# Minibinder design against an HsdR N-terminal domain-containing protein

The target was the type I restriction enzyme HsdR N-terminal domain-containing protein from Saprospiraceae bacterium.

Target sequence: MFYNTINCMVELDLLSHQSQLRTKQSNGQTYIWDEIRRKWLRLTPEEMVRQLILQFLMESGYSPRLIQVEKKVLYHGLDRRFDIVAYEKELIPFLLIECKSPKVQLNQATFDQIAQYNMSLTVPFLWVSNGKQNFCCQMDYENRSYQFLDHIPVPG

Starting minibinder: MIEKLSKLSPEELLKQIKKKDRYNAPFLNFYLKASPSLPSSSSKEKLLKEFFSEEEIEKLEKAYEESLKKR

Structure prediction before any mutation:
Amino acid sequence: MFYNTINCMVELDLLSHQSQLRTKQSNGQTYIWDEIRRKWLRLTPEEMVRQLILQFLMESGYSPRLIQVEKKVLYHGLDRRFDIVAYEKELIPFLLIECKSPKVQLNQATFDQIAQYNMSLTVPFLWVSNGKQNFCCQMDYENRSYQFLDHIPVPG
Amino acid sequence: MIEKLSKLSPEELLKQIKKKDRYNAPFLNFYLKASPSLPSSSSKEKLLKEFFSEEEIEKLEKAYEESLKKR
């Protein structure tokens, strides 16, 4: 396929979900609510991206019970921490998501690095987002390659 | 390096950023509305560097400087 560098991004309006984000100030610090982890986290640009993505997932039909955030997983004897993992059903990962700060520019080269780092996982879909740019691919572990998508997949 | 923008009130800062950057301005707007007690120029400079690249900040500073000349 000669297509993977020409039209690589998914067009999303993640910021349309900002009205659903909950925040508070305490002791001079600003926090944002995480519905999945059920706790207040310091508001950073990257955390804002993560929370917008979580709202998108829940409105897209992903069950909150099938979403995990910043989970540490022992995988093939290595400790791995994932920003967001969405499952198609219990214990079967479907979509792995890496969140970046909005100021981090994404391009094909940065996406290739993240995809290569995740080739050992067997998760069928990978999404990398900085809140403005969204790259999503279907992984092909047999050929150690991937193909860009024009949408965010949903199980079922 | 963010000499002029960091001296603006949060409301004025957002107004100037909205003119040039519709994608980053809403992220900053959300942060500023959630953090109304962000008072100092150094705190605003740090915040801008968290949301924008140096190149984006330079473009924003230039645009603000040019807007002052039209007044």
């Amino acid at each position: 396929m000669f297509y993977n560098t020409i039209n690589c991004m998914v067009e999303l309006d993640l910021l349309s979900h900002q009205s659903q984000l909950r925040t508070k100030q305490s002791n001079g610090q600003t926090y944002i609510w995480d519905e999945i982890r059920r706790k207040w986290l310091r508001l950073t640009p990257e955390e804002m991206v993560r929370q917008l993505i979580l709202q998108f997932l829940m409105e897209s039909g992903y069950s909150p019970r099938l979403i995990q955030v910043e989970k540490k997983v022992l995988y093939h004897g290595l400790d791995r921490r994932f920003d967001i993992v969405a499952y198609e059903k219990e214990l079967i990962p479907f979509l792995l998501i890496e969140c970046k700060s909005p100021k981090v520019q994404l391009n094909q080269a940065t996406f290739d690095q993240i995809a290569q780092y995740n080739m050992s996982l067997t998760v069928p879909f990978l999404w990398v987002s900085n809140g403005k740019q969204n790259f999503c691919c279907q992984m092909d572990y047999e050929n150690r390659s991937y193909q860009f998508l024009d949408h965010i997949p949903v199980p079922g | 390096m963010i000499e002029k923008l960091s001296k603006l009130s949060p409301e004025e800062l957002l107004k100037q950023i909205k003119k040039k950057d519709r994608y980053n301005a809403p992220f900053l707007n959300f942060y500023l509305k959630a953090s109304p007690s962000l008072p100092s120029s150094s705190s605003k400079e740090k915040l801008l560097k968290e949301f924008f690249s140096e190149e984006e900040i330079e473009k924003l500073e230039k645009a603000y400087e040019e807007s002052l000349k039209k007044r």

All structures and effects described here were predicted by modelling, and none was tested in an experiment.

## 1. Binder positions 24, 34, 52 and 56

The first variant combined p.Asn24Glu, p.Ala34Glu, p.Phe52His and p.Glu56Arg. Asn24 had hydrogen-bonded to target Lys132, and Glu56 had formed a salt bridge with that lysine. Ala34 had rested on target Thr23, and Phe52 had grazed target Lys103.

The combination was expected to reduce affinity sharply, and the starting design remained the current lead. No reliable binding mode emerged. Reversing the charge at 56, or placing an acid against the target at 34, may have contributed.

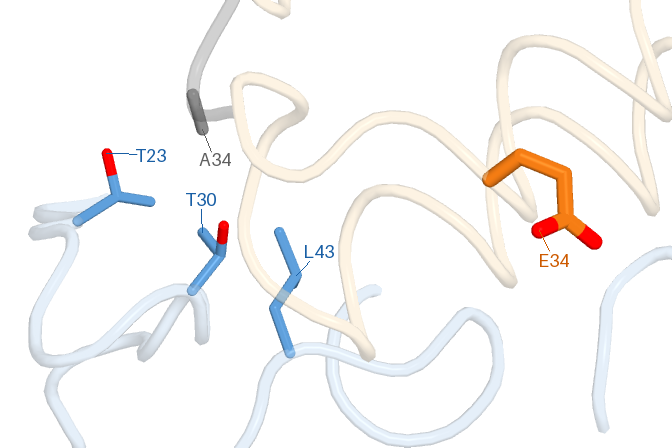
Binder p.Ala34Glu is overlaid on the earlier pose near target Thr23, Thr30 and Leu43, with the old side chain gray, the new one orange and target residues blue. These views use one predicted model apiece and draw its polar contacts as dashes; a bond that most other predictions lack is treated as absent in the text.

## 2. Binder positions 30, 34 and 36

Next came p.Phe30His, p.Ala34Leu and p.Pro36Gly. Phe30 had lain against target Leu21, Thr23, Leu43 and Met48, with Ala34 on target Thr23 and Pro36 on target Gln25.

A large loss of affinity was predicted, and the variant was dropped. Its placement was uncertain, but histidine plausibly was too polar for this greasy patch, and glycine may have loosened the loop.

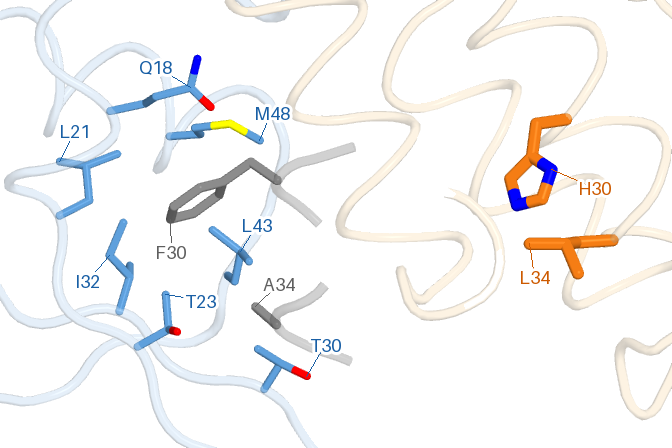
Binder p.Phe30His and p.Ala34Leu are overlaid on the earlier pose beside target Leu21, Thr23, Leu43 and Met48.

## 3. Binder positions 30, 35 and 52

This variant carried p.Phe30Trp, p.Ser35Tyr and p.Phe52Ser. Phe30 had covered the patch around target Leu43 and Met48, Ser35 had hydrogen-bonded to target Thr30, and Phe52 had brushed target Lys103.

These replacements were expected to reduce affinity greatly and were not kept. The model found no dependable pose, perhaps because the larger side chains at 30 and 35 crowded the interface.

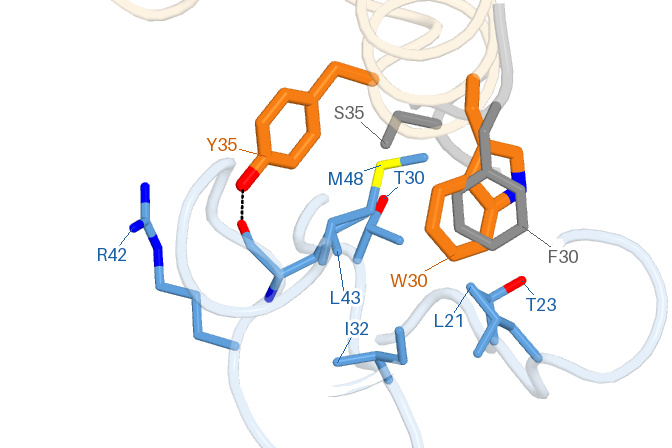
Binder p.Phe30Trp and p.Ser35Tyr are shown with target Thr23, Thr30, Leu43 and Met48.

## 4. Binder positions 30 and 50

Here p.Phe30Tyr was paired with p.Glu50Asp. Phe30 had touched target Leu21, Thr23, Leu43 and Met48, while Glu50 had leaned on target Pro45.

The pair was expected to reduce affinity, so the current lead stood. The complex could not be modelled with confidence. A hydroxyl is costly to bury without a partner, and the shorter aspartate may also have fallen short of target Pro45.

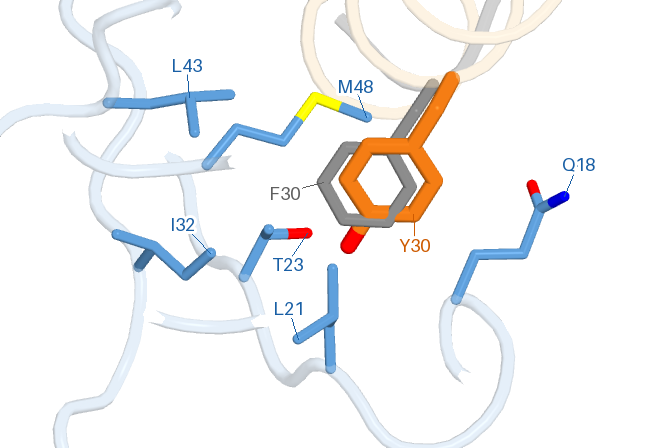
Binder p.Phe30Tyr is shown among target Gln18, Leu21, Thr23, Leu43 and Met48.

## 5. Binder positions 24 and 27

The replacements were p.Asn24Met and p.Phe27Tyr. Asn24 had hydrogen-bonded to target Lys132, and Phe27 had nestled among target Leu15, Met48, Leu52, Pro102 and Gly131.

Together they were expected to enhance affinity, and the variant became the current lead. Met24 lay against target Pro102 and Lys103, Tyr27 kept the old ring's partners, and binder Phe30 also reached target Gln18. Methionine's added nonpolar contact may have outweighed the lost hydrogen bond, though neither replacement was tried alone.

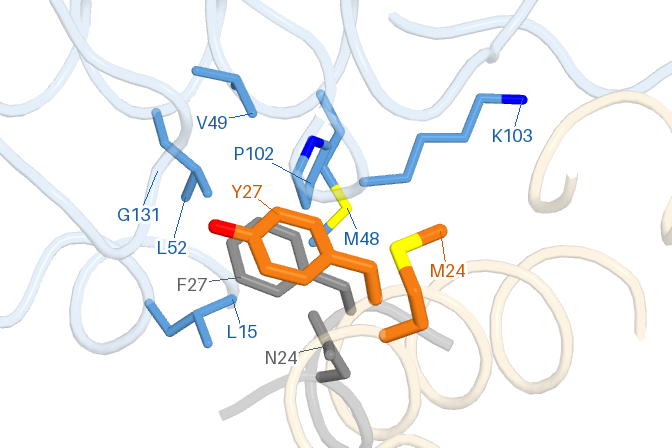
Binder p.Phe27Tyr and p.Asn24Met are shown with target Leu15, Met48, Pro102, Lys103 and Gly131.

## 6. Binder positions 23, 26 and 51

This variant introduced p.Tyr23Gln, p.Pro26Lys and p.Phe51Met. Tyr23 had contacted target Lys132, Pro26 target Leu15, and Phe51 target Pro45.

An affinity gain was predicted, and all three entered the current lead. Gln23 and Lys26 kept their predecessors' partners, while Met51 only skimmed target Pro45 and Lys103. Binder Tyr31 gained contact with target Thr44 and Pro45. The smaller side chains at 23 and 51 may have let the binder settle closer, but the contacts did not single out a cause.

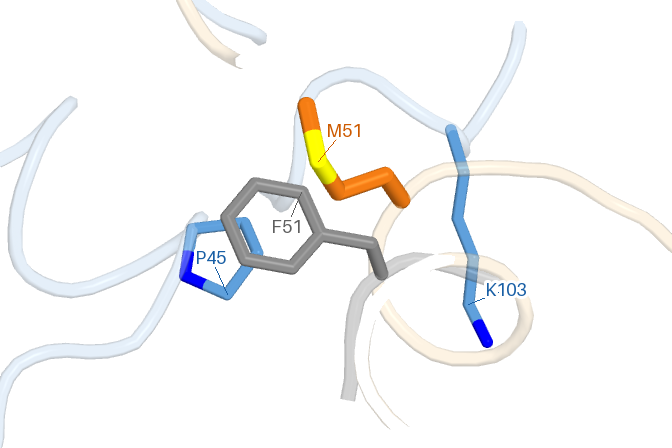
Binder p.Phe51Met is shown beside target Pro45 and Lys103.

## 7. Binder positions 30 and 35

The next pairing was p.Phe30Leu and p.Ser35Asn. Phe30 had spanned target Gln18, Leu21, Thr23, Leu43 and Met48, and Ser35 had hydrogen-bonded to target Thr30.

This variant was expected to reduce affinity and was set aside. Asn35 preserved the hydrogen bond, but Leu30 reached only target Gln18 and Met48. Binder Tyr27 gained target Lys132 while losing target Met48, Val49 and Pro102. With small Ala34 as its neighbor, leucine probably left the patch underfilled.

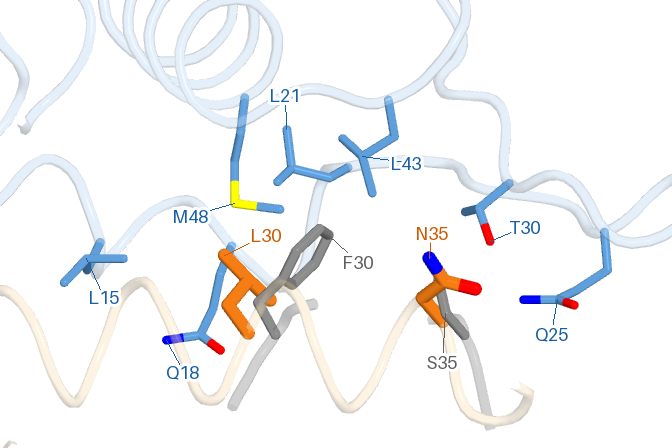
Binder p.Phe30Leu and p.Ser35Asn are shown with target Gln18, Leu21, Thr30, Leu43 and Met48.

## 8. Binder positions 27 and 35

Here p.Tyr27Phe accompanied p.Ser35Asn. In the current lead, Tyr27 had filled the pocket of target Leu15, Met48, Val49, Leu52, Pro102 and Gly131, hydrogen-bonding to the glycine's backbone. Ser35 had bonded to target Thr30.

Affinity was expected to stay about the same, and neither replacement was adopted. Phe27 filled the same pocket without the hydrogen bond, and Asn35 switched to target Gln25. The ring therefore seemed to matter more than its hydroxyl. The apparent tolerance of Asn35 also pointed to Leu30 as the problem in variant 7.

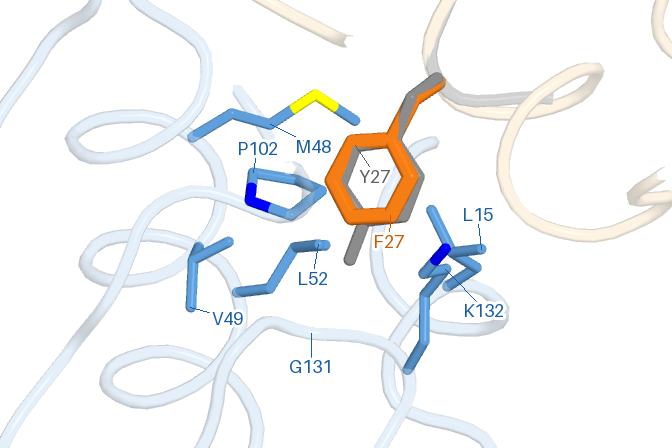
Binder p.Tyr27Phe is shown among target Leu15, Met48, Val49, Leu52, Pro102 and Gly131.

## 9. Binder positions 21 and 30

This variant joined p.Asp21Glu to p.Phe30Leu. Asp21 had formed a salt bridge with target Lys132, and Phe30 had covered the surface from target Gln18 to Leu43.

Predicted affinity fell steeply, leaving the current lead in place. No trustworthy pose was obtained. Leucine may again have left a gap, and glutamate's extra length may have disturbed the salt bridge.

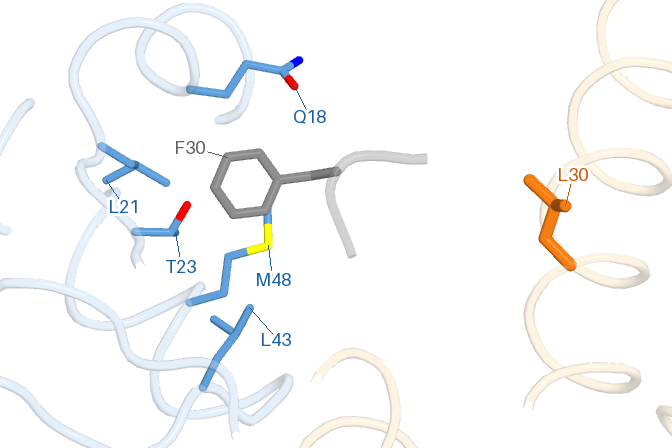
Binder p.Phe30Leu is overlaid on the earlier pose near target Gln18, Leu21, Thr23, Leu43 and Met48.

## 10. Binder positions 27, 30 and 52

The replacements were p.Tyr27Met, p.Phe30Tyr and p.Phe52Met. Tyr27 and Phe30 had occupied hydrophobic sites flanking target Met48, while Phe52 had only grazed target Lys103.

The set was expected to reduce affinity substantially and was discarded. Its binding mode remained unresolved. Flexible methionine was perhaps a poor substitute for the ring at 27, and Tyr30 again brought a hydroxyl to a largely nonpolar site.

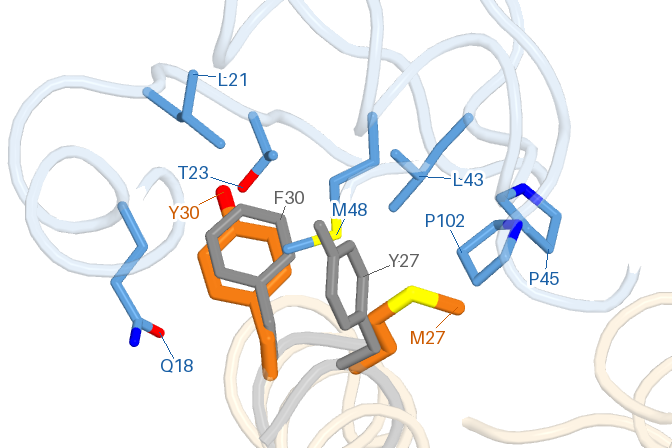
Binder p.Tyr27Met and p.Phe30Tyr are overlaid on the earlier pose with target Leu21, Leu43, Met48 and Pro102.

## 11. Binder positions 24, 27, 31 and 35

This variant combined p.Met24Trp, p.Tyr27Thr, p.Tyr31Leu and p.Ser35Ala. Met24 had touched target Pro102 and Lys132, and Tyr27 had filled the pocket beside target Gly131. Tyr31 had lain along target Leu43, Thr44 and Pro45, hydrogen-bonding to the backbone there, and Ser35 had bonded to target Thr30.

A large reduction in affinity was expected, so nothing carried forward. The model could not place the binder reliably, probably because both tyrosine rings and several hydrogen bonds disappeared at once.

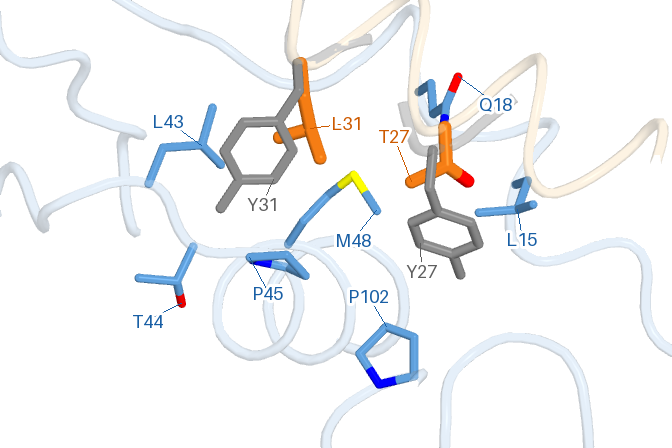
Binder p.Tyr27Thr and p.Tyr31Leu are shown with target Leu15, Leu43, Thr44, Pro45 and Met48.

## 12. Binder positions 21 and 27

Next were p.Asp21Gln and p.Tyr27Glu. Asp21 had paired with the charge of target Lys132, and Tyr27 had sat in the pocket lined by target Leu15, Met48 and Leu52.

The variant was expected to reduce affinity severely and was not retained. No convincing pose was found. Glutamine could not form the salt bridge, and a carboxylate was likely ill suited to the hydrophobic pocket.

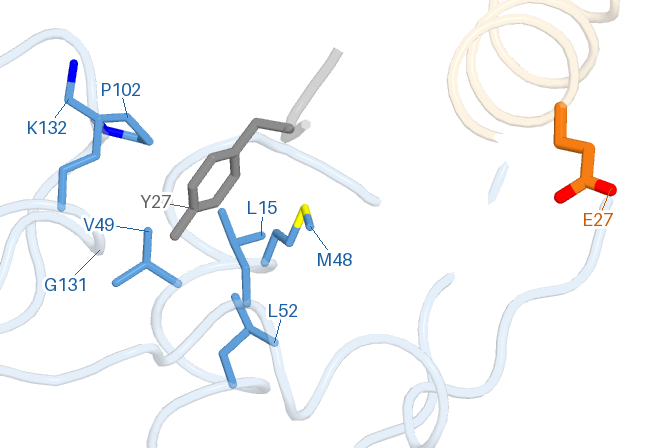
Binder p.Tyr27Glu is overlaid on the earlier pose among target Leu15, Met48, Leu52, Pro102 and Gly131.

## 13. Binder positions 31 and 52

Here p.Tyr31Asn came with p.Phe52Ala. Tyr31 had supplied packing and backbone hydrogen bonds along target Leu43 to Pro45, whereas Phe52 had made slight contact with target Lys103.

Modelled affinity dropped sharply, and the current lead was kept. The docking was uncertain. Asparagine was probably too short to replace tyrosine, although losing Phe52 could also have weakened the binder's own fold.

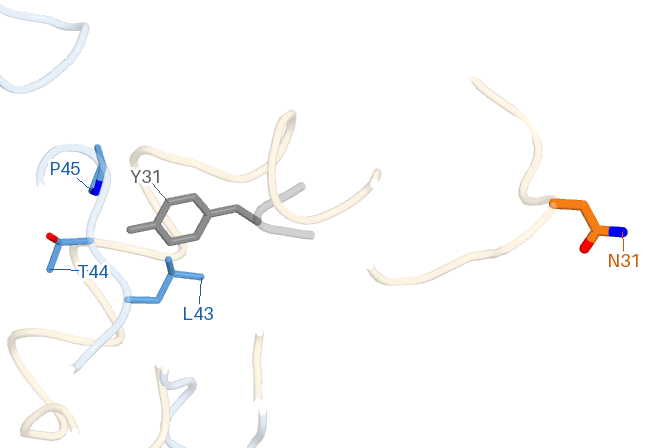
Binder p.Tyr31Asn is overlaid on the earlier pose beside target Leu43, Thr44 and Pro45.

## 14. Binder positions 26 and 56

This variant carried p.Lys26Asn and p.Glu56Gln. Lys26 had rested on target Leu15, and Glu56 by now only brushed target Lys103.

The pair was expected to leave affinity essentially unchanged and was not taken up. Asn26 skimmed target Leu15, Gln56 kept the faint lysine contact, and binder Tyr27 lost touch with target Val49. Both replaced positions seemed peripheral enough to accept a neutral amide.

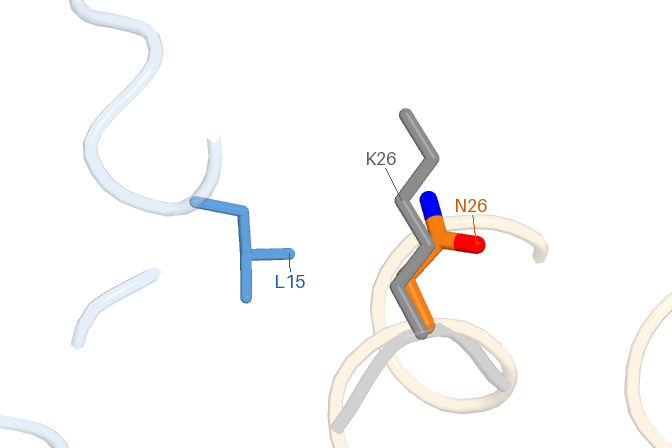
Binder p.Lys26Asn is shown next to target Leu15.

## 15. Binder positions 23, 49 and 50

The replacements were p.Gln23Trp, p.Lys49Met and p.Glu50Phe. Gln23 had contacted target Lys132, Lys49 had made a backbone hydrogen bond with target Lys103, and Glu50 had touched target Pro45.

They were expected to reduce affinity greatly and were rejected. The binder shifted, with Trp23 entering the pocket of target Leu15, Met48, Val49 and Leu52, and binder Tyr27 moving toward target Leu43. Met49 had no stable contact, while Phe50 met target Thr44, Pro45 and Lys103. Tryptophan apparently competed for the tyrosine's pocket, so its extensive contacts may have come at the expense of the overall fit.

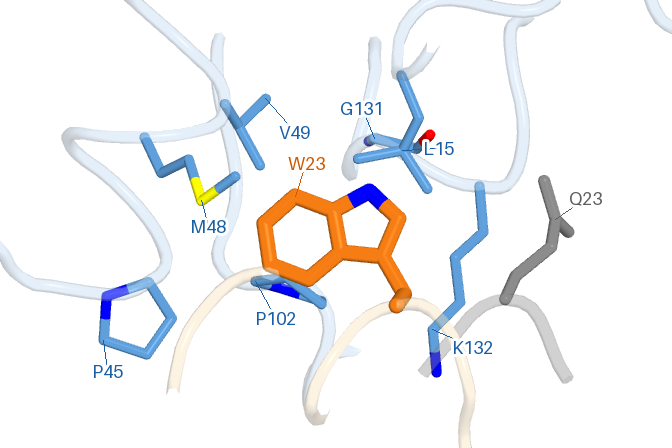
Binder p.Gln23Trp is shown with target Leu15, Met48, Val49, Pro102 and Gly131.

## 16. Binder positions 30, 34, 35 and 49

This variant combined p.Phe30Leu, p.Ala34Leu, p.Ser35Asn and p.Lys49Arg. Phe30 had covered target Gln18, Leu21, Thr23, Leu43 and Met48, and Ala34 had touched target Thr23. Ser35 had hydrogen-bonded to target Thr30, and Lys49 had made a backbone hydrogen bond with target Lys103.

The combination was expected to enhance affinity and became the current lead. Leu30 met target Leu15, Gln18, Met48 and Leu52, while Leu34 reached target Thr23 and Met48. Asn35 and Arg49 preserved the hydrogen bonds. Binder Leu47 gained target Pro45, and binder Met51 formed a main-chain hydrogen bond with target Lys103.

Only Leu34 and Arg49 distinguished this design from variant 7. Leu34 plausibly filled space left by the smaller residue at 30, though a contribution from Arg49 could not be excluded.

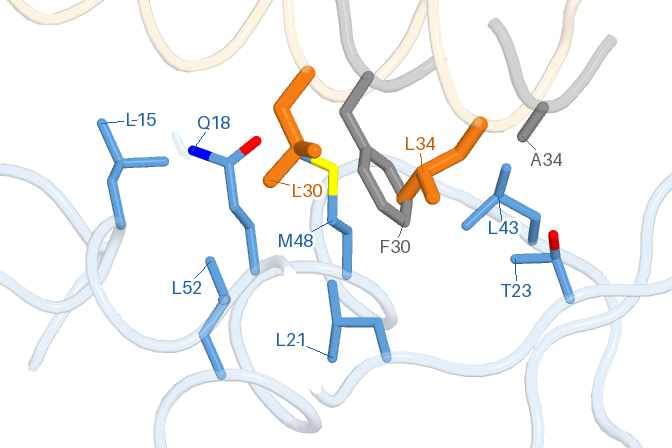
Binder p.Phe30Leu and p.Ala34Leu are shown with target Leu15, Gln18, Thr23, Met48 and Leu52.

## What the predictions favored

The best design overall was variant 16, which also carried the replacements from variants 5 and 6. Its interface was modelled with confidence, and its expected affinity was far above that of the starting design.

Final sequence: MIEKLSKLSPEELLKQIKKKDRQMAKYLNLYLKLNPSLPSSSSKEKLLREMFSEEEIEKLEKAYEESLKKR

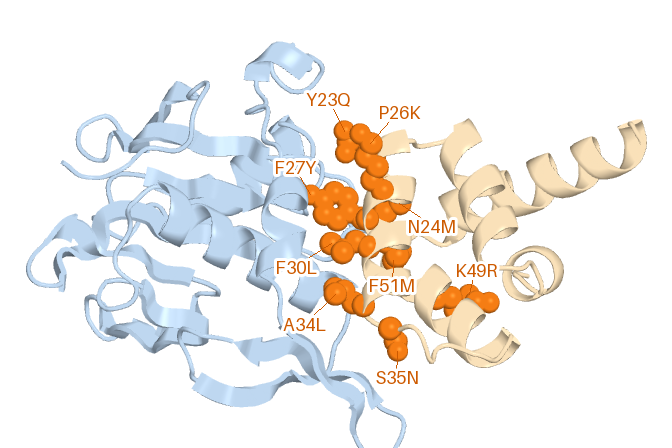
The final complex is shown with the target pale blue, the binder pale orange and side chains differing from the start as orange spheres.

The predictions favored a hydrophobic helix face over target Leu15 and Met48, carried by binder positions 27, 30, 31 and 34. Position 27 suited an aromatic ring, either tyrosine or phenylalanine. Position 31 favored tyrosine, which combined packing with a hydrogen bond to the backbone of target Leu43. Positions 30 and 34 appeared coupled, accepting phenylalanine with alanine or, in the best design, a pair of leucines.

Around this core, the favored binder residues were Asp21 for a salt bridge with target Lys132, Met24 against target Pro102, and serine or asparagine at 35 near target Thr30. Binder positions 49 to 51 added backbone hydrogen bonds with target Ser101 and Lys103.

The models argued against nonaromatic residues at 27, loss of Tyr31, and histidine, tyrosine or tryptophan at 30. They also disfavored Leu30 beside Ala34, tryptophan at 23, and changes to Asp21 or Phe52. Because replacements always came in groups, each warning remained an inference from the combinations tried.